# Designing a minibinder against a DUF2493 protein

The target was a DUF2493 domain-containing protein from Actinomycetes, and the sequence used may represent a single domain of it.

Target sequence: MRVLITGSRHWTDRATIRDAITAATRAVPASEVTIVHGDCPYGGADLIAADVATELGMRVEAHPADWKRLGKAAGPHRNQLMVDRGADVCLAFPEQGSRGTWDCVRRARTAGIPVTVN

The site combined loop residues (Arg9, His10, Pro41, Tyr42, Gly43, Pro64, Ala65, Gly71 and Lys72) with helical ones (Leu47, Trp67 and Lys68). The starting minibinder had 87 residues and could not be placed on the target with confidence.

Starting sequence: GDDEPISEAEFAELRRRLLRDPGFRSMLEALRRTLREYRARGLSLEDAAEAFGSEYMSRMTADQRRYFRYGYRNDPMRFFERVLAAQ

Computed backbone of the complex, before any changes:
């Protein structure tokens, strides 16, 4: 099962992320779950979700943006790449001004991936 | 990861200690250069910070990661101004 994480670089509420992951994955063994995230180097929802996944015995798949090659297109291109690889569900953790999170949500919905917004 | 919150006093002390390290000073210069490049091209400084972090964060010590993460996450515009103003 593939769970796409998108969210604010400033997200701090670990419990909300843990509860969302647990609820979405309770029917699947943790070892068969992959948490897919954008690997924001400053943390936030991406790295909290990765840390929660490790704690729960889940797999982690990181997708850092290619800033050197793509410049300002790197963020949107990474969002599309993650969506194109496919996911069974998207869990979104937006905050005010989270344009990248809402861009990823829009792409996921267009691809037919169900989205839970927290 | 070293994501624990720190106080402004702890952040200032962390910066003072890290500035003794040439590798840390080189990373600050790299961030400053990236911020200047993105600004000159009309690109966002938040994207510049992410580009810098994507290249350097995996090579940082725990204390270096705490510094850059706290500075950016706490008040990104003030952090960028501090980095751009430094020599």
């Amino acid at each position: 099962m593939r769970v796409l994480i998108t969210g604010s670089r400033h997200w701090t509420d670990r419990a909300t992320i843990r509860d969302a992951i647990t609820a979405a994955t309770r029917a699947v063994p943790a070892s068969e779950v992959t948490i897919v995230h954008g690997d924001c180097p400053y943390g936030g929802a991406d790295l909290i979700a990765a840390d929660v996944a490790t704690e729960l015995g889940m797999r982690v798949e990181a997708h850092p943006a290619d800033w050197k090659r793509l410049g300002k297109a790197a963020g949107p291109h990474r969002n599309q790449l993650m969506v194109d690889r496919g996911a069974d569900v998207c869990l979104a953790f937006p905050e005010q001004g989270s344009r990248g999170t809402w861009d990823c949500v829009r792409r996921a919905r267009t691809a037919g991936i169900p989205v839970t917004v927290n | 990861g070293d994501d624990e919150p720190i106080s402004e006093a702890e952040f200032a002390e962390l910066r003072r200690r890290l500035l003794r390290d040439p590798g840390f000073r080189s990373m600050l210069e790299a961030l400053r250069r990236t911020l200047r490049e993105y600004r000159a091209r009309g690109l966002s400084l938040e994207d510049a910070a992410e580009a810098f972090g994507s290249e350097y964060m995996s090579r940082m010590t725990a204390d270096q990661r705490r510094y850059f993460r706290y500075g950016y996450r706490n008040d990104p515009m003030r952090f960028f101004e501090r980095v751009l103003a430094a020599q």

All structures and binding effects described here were predicted by a model, not observed in experiments. Every edit was made to the binder, and each trial was compared with the working design, meaning the best one up to that point.

## The binder's central helices

Trial 1 made the edit M57E, and predicted binding was reduced. In binder helix 3, a flexible nonpolar methionine became a charged glutamate. Neither version had a reliable pose, so contacts could not explain the difference, and Met57 stayed.

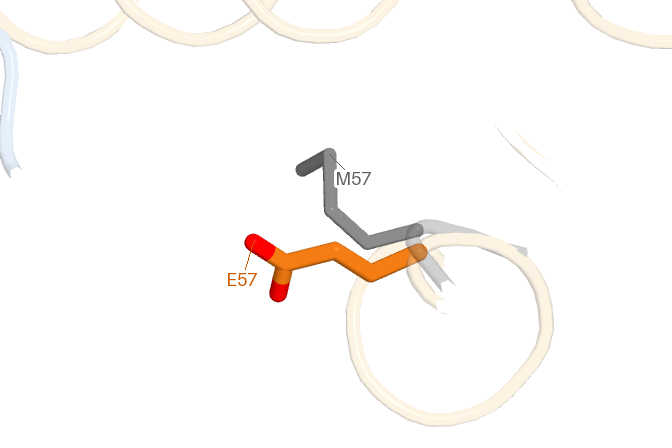
M57E, with no target residue close enough to draw; close-ups show the old side chain in gray, the new in orange and target residues in blue. Dashes in these pictures mark polar contacts in a single prediction; some don't hold up in repeat predictions, and the text doesn't count them.

With Y72F in trial 2, predicted binding was improved. Removing this hydroxyl from helix 4 gave a design that could be placed confidently. Its Phe72 packed against the target's Arg9, His10 and Tyr42, and its backbone hydrogen-bonded to His10. A hydroxyl is costly to bury without a partner, which may explain why the plain ring suited this spot. The edit was kept.

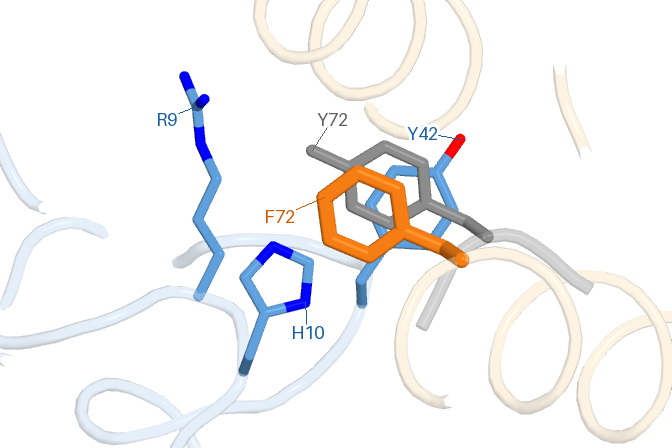
Y72F with the target's Arg9, His10 and Tyr42.

Trial 3 introduced R41Q, which improved predicted binding. The binder's Arg41, in helix 2, had made no lasting contact, while glutamine just grazed the target's Gly71 and Lys72. Nearby, binder Tyr38 came to rest on target Trp67, and binder Leu43 on Trp67 and Gly71. Removing a positive charge near the target's lysine may have let this edge settle. Gln41 joined the working design.

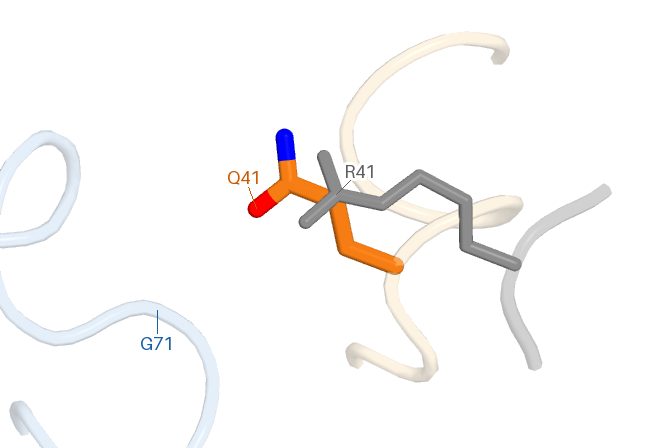
R41Q with the target's Gly71.

## Facing the target's Arg9, Pro41 and Trp67

Trial 4 combined E50R + R69I, and predicted binding was sharply reduced, leaving no reliable pose. Glu50, in binder helix 3, had formed salt bridges with the target's Arg9 and Arg78 and packed against Arg9, Cys40, Pro41 and Trp67. Arg69, in helix 4, had hydrogen-bonded to the backbone of target Pro41 and lain against Tyr42. An arginine at 50 would face like charges, and an isoleucine side chain at 69 cannot donate a hydrogen bond. Either could have been responsible, and both were discarded.

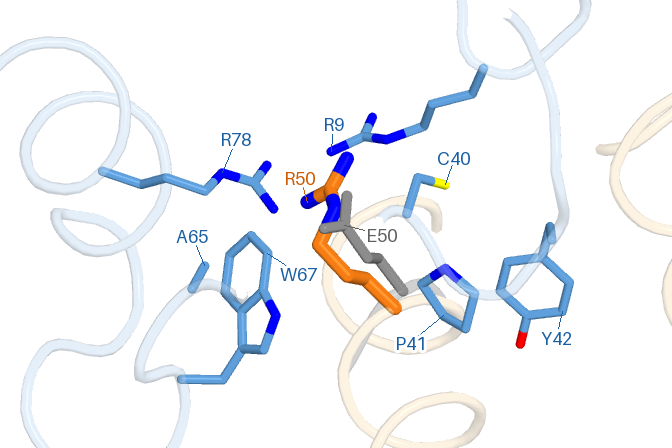
E50R with surrounding target residues, including Arg9, Pro41, Trp67 and Arg78.

E4A + S54T, in trial 5, improved predicted binding. Binder loop position 4 had no steady contact either way. In helix 3, Ser54 had only brushed the target's Pro41 and Trp67, whereas threonine packed against Trp67. The binder also lost Leu43's contacts with target Trp67 and Gly71, and Gly53's backbone hydrogen bond to target Tyr42. Threonine's extra methyl group plausibly suited the indole ring, though the edits were not tested separately. Both were carried forward.

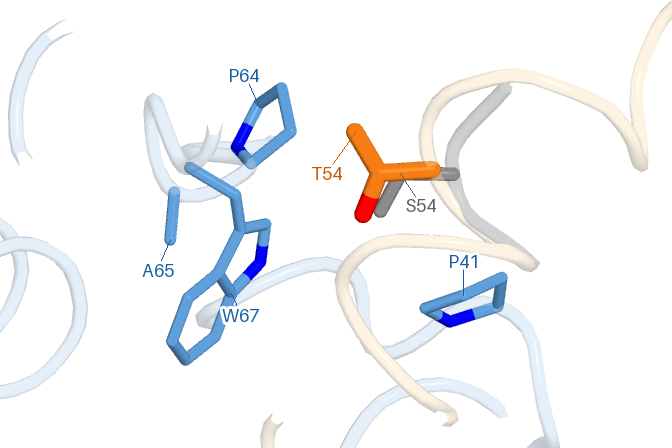
S54T with the target's Pro41, Pro64, Ala65 and Trp67.

In trial 6, E29R + L31A + E50V + M77V improved predicted binding. Positions 29 and 31 in helix 2, and 77 in helix 5, made no steady target contact before or after. Val50 gave up glutamate's salt bridges but packed against the target's Arg9, Pro41, Tyr42 and Trp67, a setting whose rings could suit a compact nonpolar group.

Elsewhere, binder Tyr38 gained a hydrogen bond to the backbone of target Lys68, and Leu43 returned to Trp67 and Gly71. Binder Glu46 and Ala49 stopped packing against target His10 and Tyr42, respectively. All four edits were kept, and the gain could not be assigned to any one.

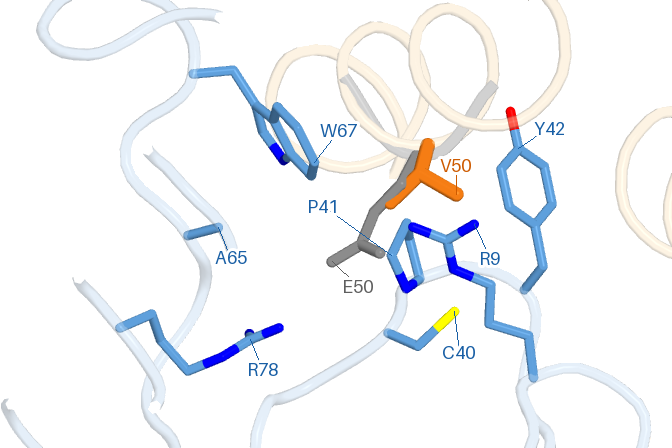
E50V with surrounding target residues, including Arg9, Pro41, Tyr42 and Trp67.

## The binder's first two helices

Trial 7 tested Y38R, and predicted binding was greatly reduced. Tyr38, in helix 2, had lain against the target's Trp67 while hydrogen-bonding to the Lys68 backbone. With arginine there, no dependable pose remained. Losing the aromatic ring and bringing positive charge near a lysine were both plausible causes. Tyr38 was retained.

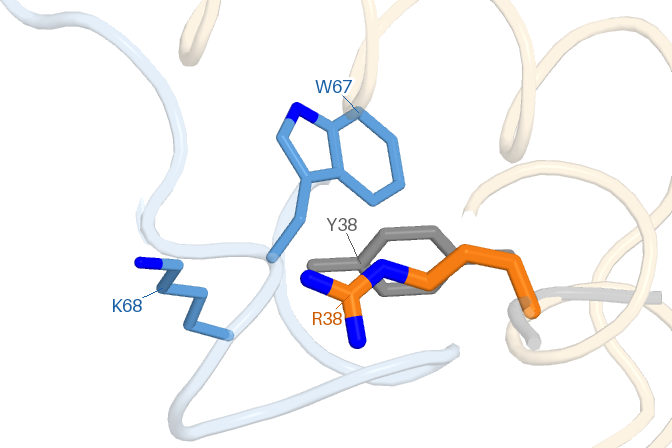
Y38R with the target's Trp67 and Lys68.

Predicted binding was essentially unchanged by E13R in trial 8. The edit reversed a charge in helix 1, but neither side chain had a steady partner on the target. Glu13 stayed.

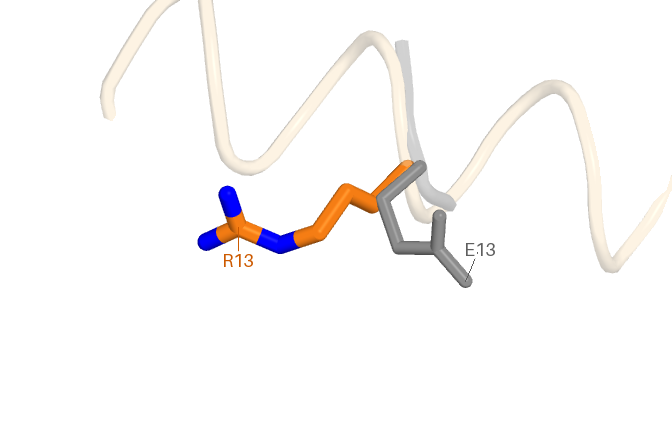
E13R, with no target residue near enough to show.

Trial 9, A12R, also left predicted binding about the same. The longer, charged side chain in helix 1 engaged the target no more than alanine had, and it was not adopted.

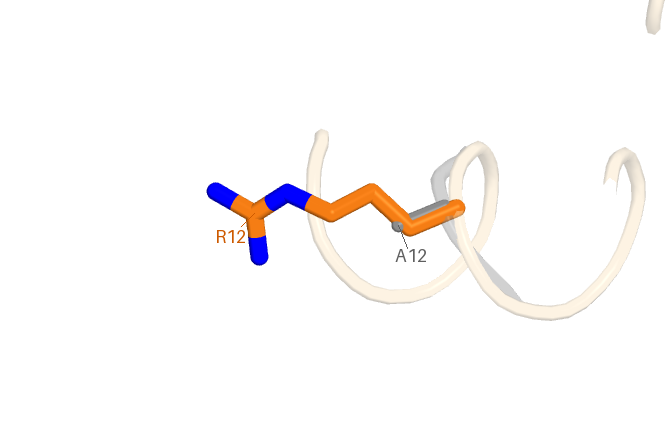
A12R, with no target residue within drawing range.

## In and around binder helix 3

For D47W + F68Y in trial 10, predicted binding was strongly reduced and the pose became uncertain. Binder Asp47, in helix 3, had formed a salt bridge with target Arg9 and packed against Trp67. Binder Phe68, in helix 4, had only skimmed target Tyr42. Tryptophan removed the charge and added considerable bulk, which seemed the likelier problem, but the new hydroxyl at 68 could not be ruled out. Neither edit was kept.

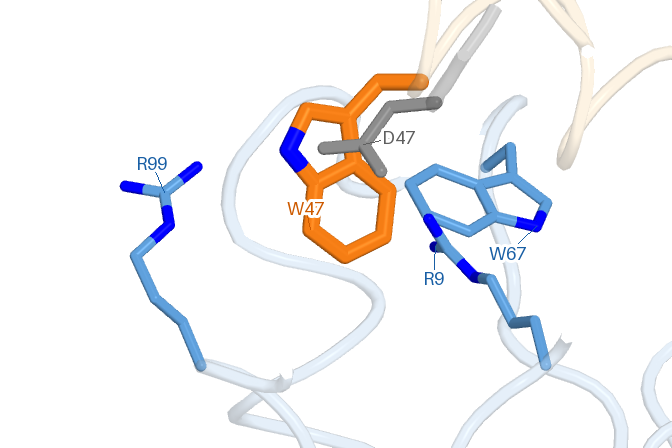
D47W with the target's Arg9, Trp67 and Arg99.

Trial 11 tried R59E, with no appreciable change in predicted binding. Although position 59 belonged to helix 3, neither residue held a contact with the target, probably explaining why reversing its charge mattered little. Arg59 remained.

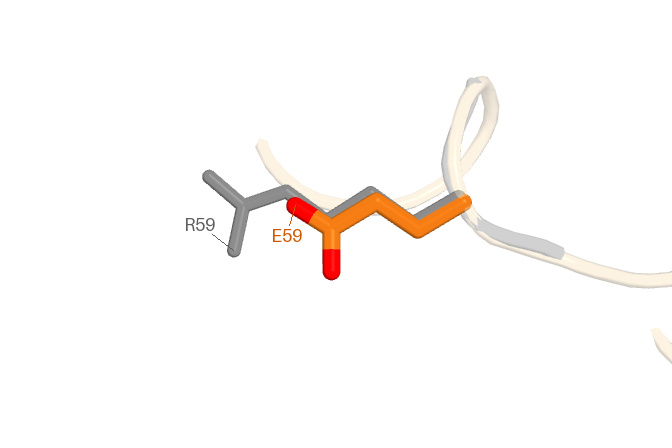
R59E, with no target residue close enough to appear.

After A30I in trial 12, predicted binding was much as before. Neither alanine nor the bulkier isoleucine at this helix 2 position made lasting contact with the target, and the working design kept Ala30.

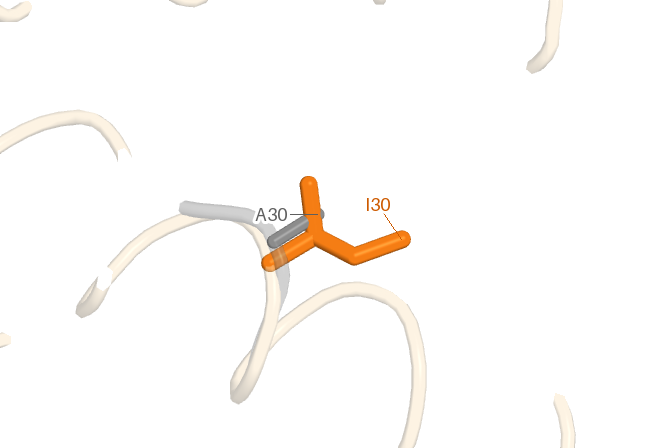
A30I, with no target residue near enough to draw.

G53Y, in trial 13, reduced predicted binding severely. Gly53, in helix 3, had lightly touched the target's Pro41 and Tyr42, and the tyrosine variant could not be confidently positioned. The helix probably passed too close to that loop to fit a ring, so a faint contact need not mean spare room. Glycine was retained.

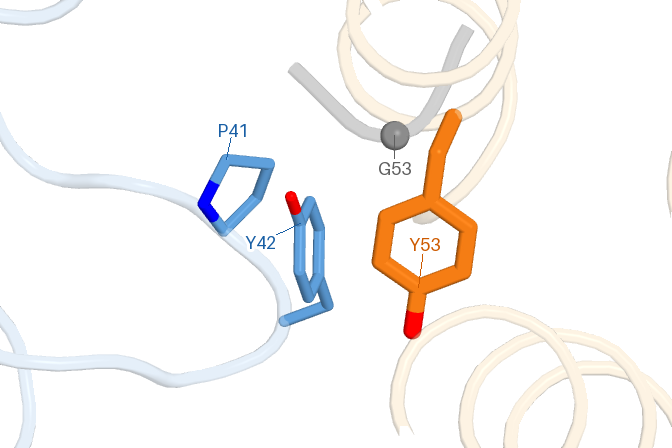
G53Y with the target's Pro41 and Tyr42.

Trial 14 made the edit D47E, and predicted binding was reduced. Aspartate had paired with target Arg9 and rested against Trp67, but glutamate held neither contact. Since the charge was the same, the extra methylene presumably put the carboxylate in a less useful place. Asp47 stayed.

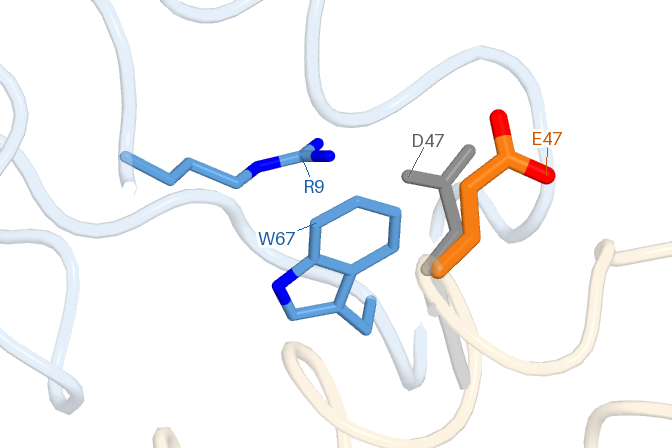
D47E with the target's Arg9 and Trp67.

Predicted binding was reduced by A51S in trial 15. Both residues at this helix 3 position packed against target Trp67, so the contacts alone did not explain it. Serine's hydroxyl may have been poorly accommodated beside the ring, and serine also favors helices less than alanine does. The edit was dropped.

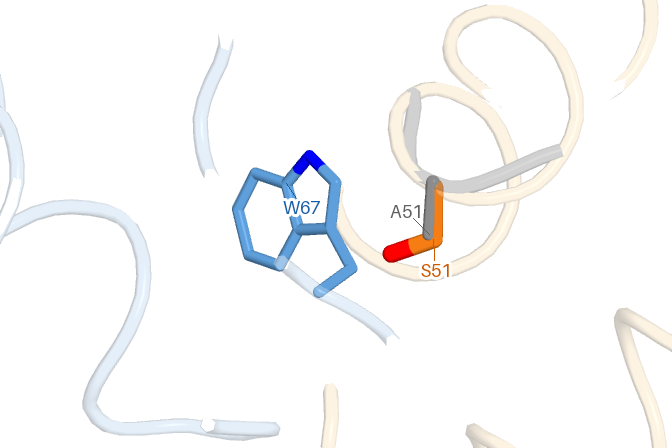
A51S with the target's Trp67.

## The binder's loops and the target's Trp67–Lys72 edge

Trial 16 introduced L43F, leaving predicted binding about level. In the loop before helix 3, phenylalanine covered the target's Trp67, Gly71 and Lys72, as leucine had. Binder Gly42 gained a backbone hydrogen bond to target Lys72. However, binder Asp47 lost its packing against Trp67, Val50 its packing against Pro41, and Glu55 its salt bridge with Lys68. These changes may have offset one another, and Leu43 was kept.

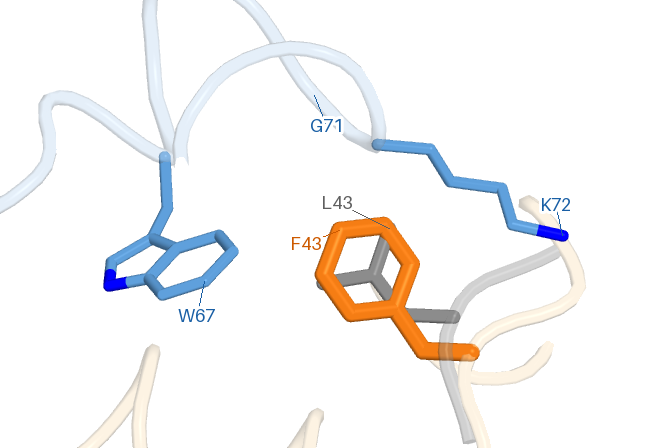
L43F with the target's Trp67, Gly71 and Lys72.

With D3T + E81Q in trial 17, predicted binding was effectively unchanged. The edits removed negative charges from the binder's N-terminal loop and helix 5, but neither position had steady target contact before or after. They were not carried forward.

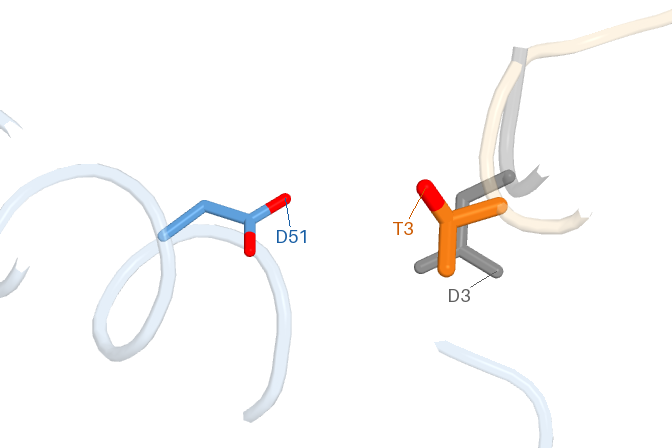
D3T with the target's Asp51.

T54V, in trial 18, made little difference to predicted binding. Binder Thr54 had both packed against and hydrogen-bonded to target Trp67. Valine, similar in shape but without the hydroxyl, packed against Trp67 and Pro41, while binder Val50 lost contact with Pro41. This suggested that the branched shape mattered more than the hydrogen bond. Thr54 remained.

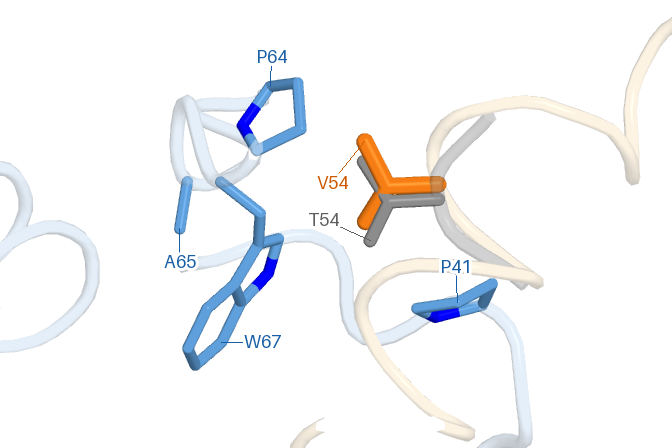
T54V with the target's Pro41, Pro64, Ala65 and Trp67.

Trial 19 tested E55I, and predicted binding was greatly reduced. Glu55, in helix 3, had lain against target Lys68 and formed a salt bridge with it, whereas isoleucine made no steady contact. The binder shifted, with Leu43 leaving target Gly71, and Asp47 and Val50 leaving Trp67. The glutamate probably helped hold the helix in register, and it was retained.

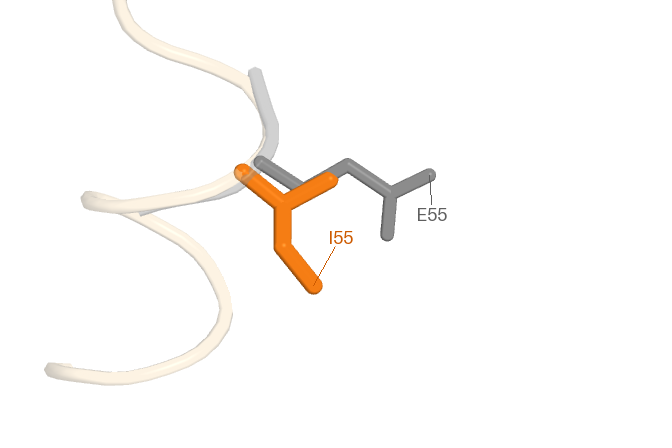
E55I, with no target residue close enough to be shown.

## The whole interface

The best design overall came from trial 6 and carried E4A + E29R + L31A + R41Q + E50V + S54T + Y72F + M77V. Its predicted binding was greatly improved over the start, with a confidently modelled interface.

Final sequence: GDDAPISEAEFAELRRRLLRDPGFRSMLRAARRTLREYRAQGLSLEDAAVAFGTEYMSRMTADQRRYFRYGFRNDPVRFFERVLAAQ

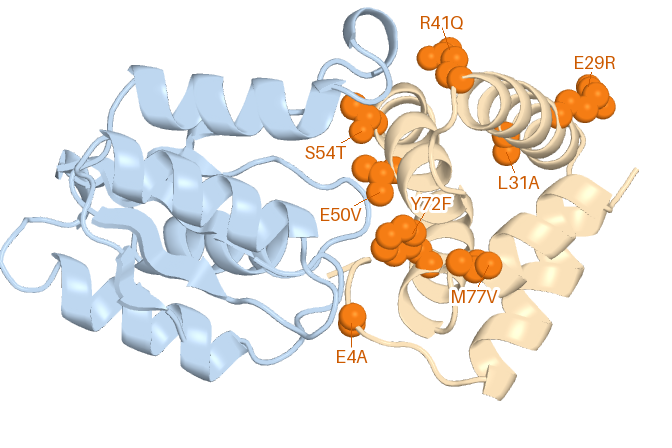
The final complex, with the target in pale blue, the binder in pale orange and side chains that differ from the start as orange spheres.

The predictions favored surrounding the target's Trp67 with closely fitting, largely nonpolar groups: binder Tyr38, leucine or phenylalanine at 43, Val50, Ala51, and a small branched threonine or valine at 54. Around these, they favored acids facing the target's basic residues, with the short Asp47 at Arg9 and Glu55 at Lys68. Binder Glu46, never edited, also paired with Arg9 and hydrogen-bonded to His10.

Along the target's loops, the predictions favored phenylalanine at binder position 72, against Arg9, His10 and Tyr42, and glycine at 53, beside Pro41 and Tyr42. Binder Met57 packed against those last two residues. Binder Arg69 and Arg73 hydrogen-bonded to the backbones of target Pro41 and Tyr42, respectively, and the backbone of binder Ala49 bonded to Tyr42. Binder Pro76 rested on target His10 and Phe80 on Tyr42, though none of these supporting residues except Met57 was edited alone.

The predictions argued against arginine at binder positions 38 and 41, a longer acid at 47, a hydroxyl at 51 or on the ring at 72, a bulky ring at 53, isoleucine in place of the acid at 55, and glutamate at 57. E50R + R69I and D47W + F68Y were disfavored as pairs. Trials confined to positions that engaged the target neither before nor after left predicted binding essentially unchanged.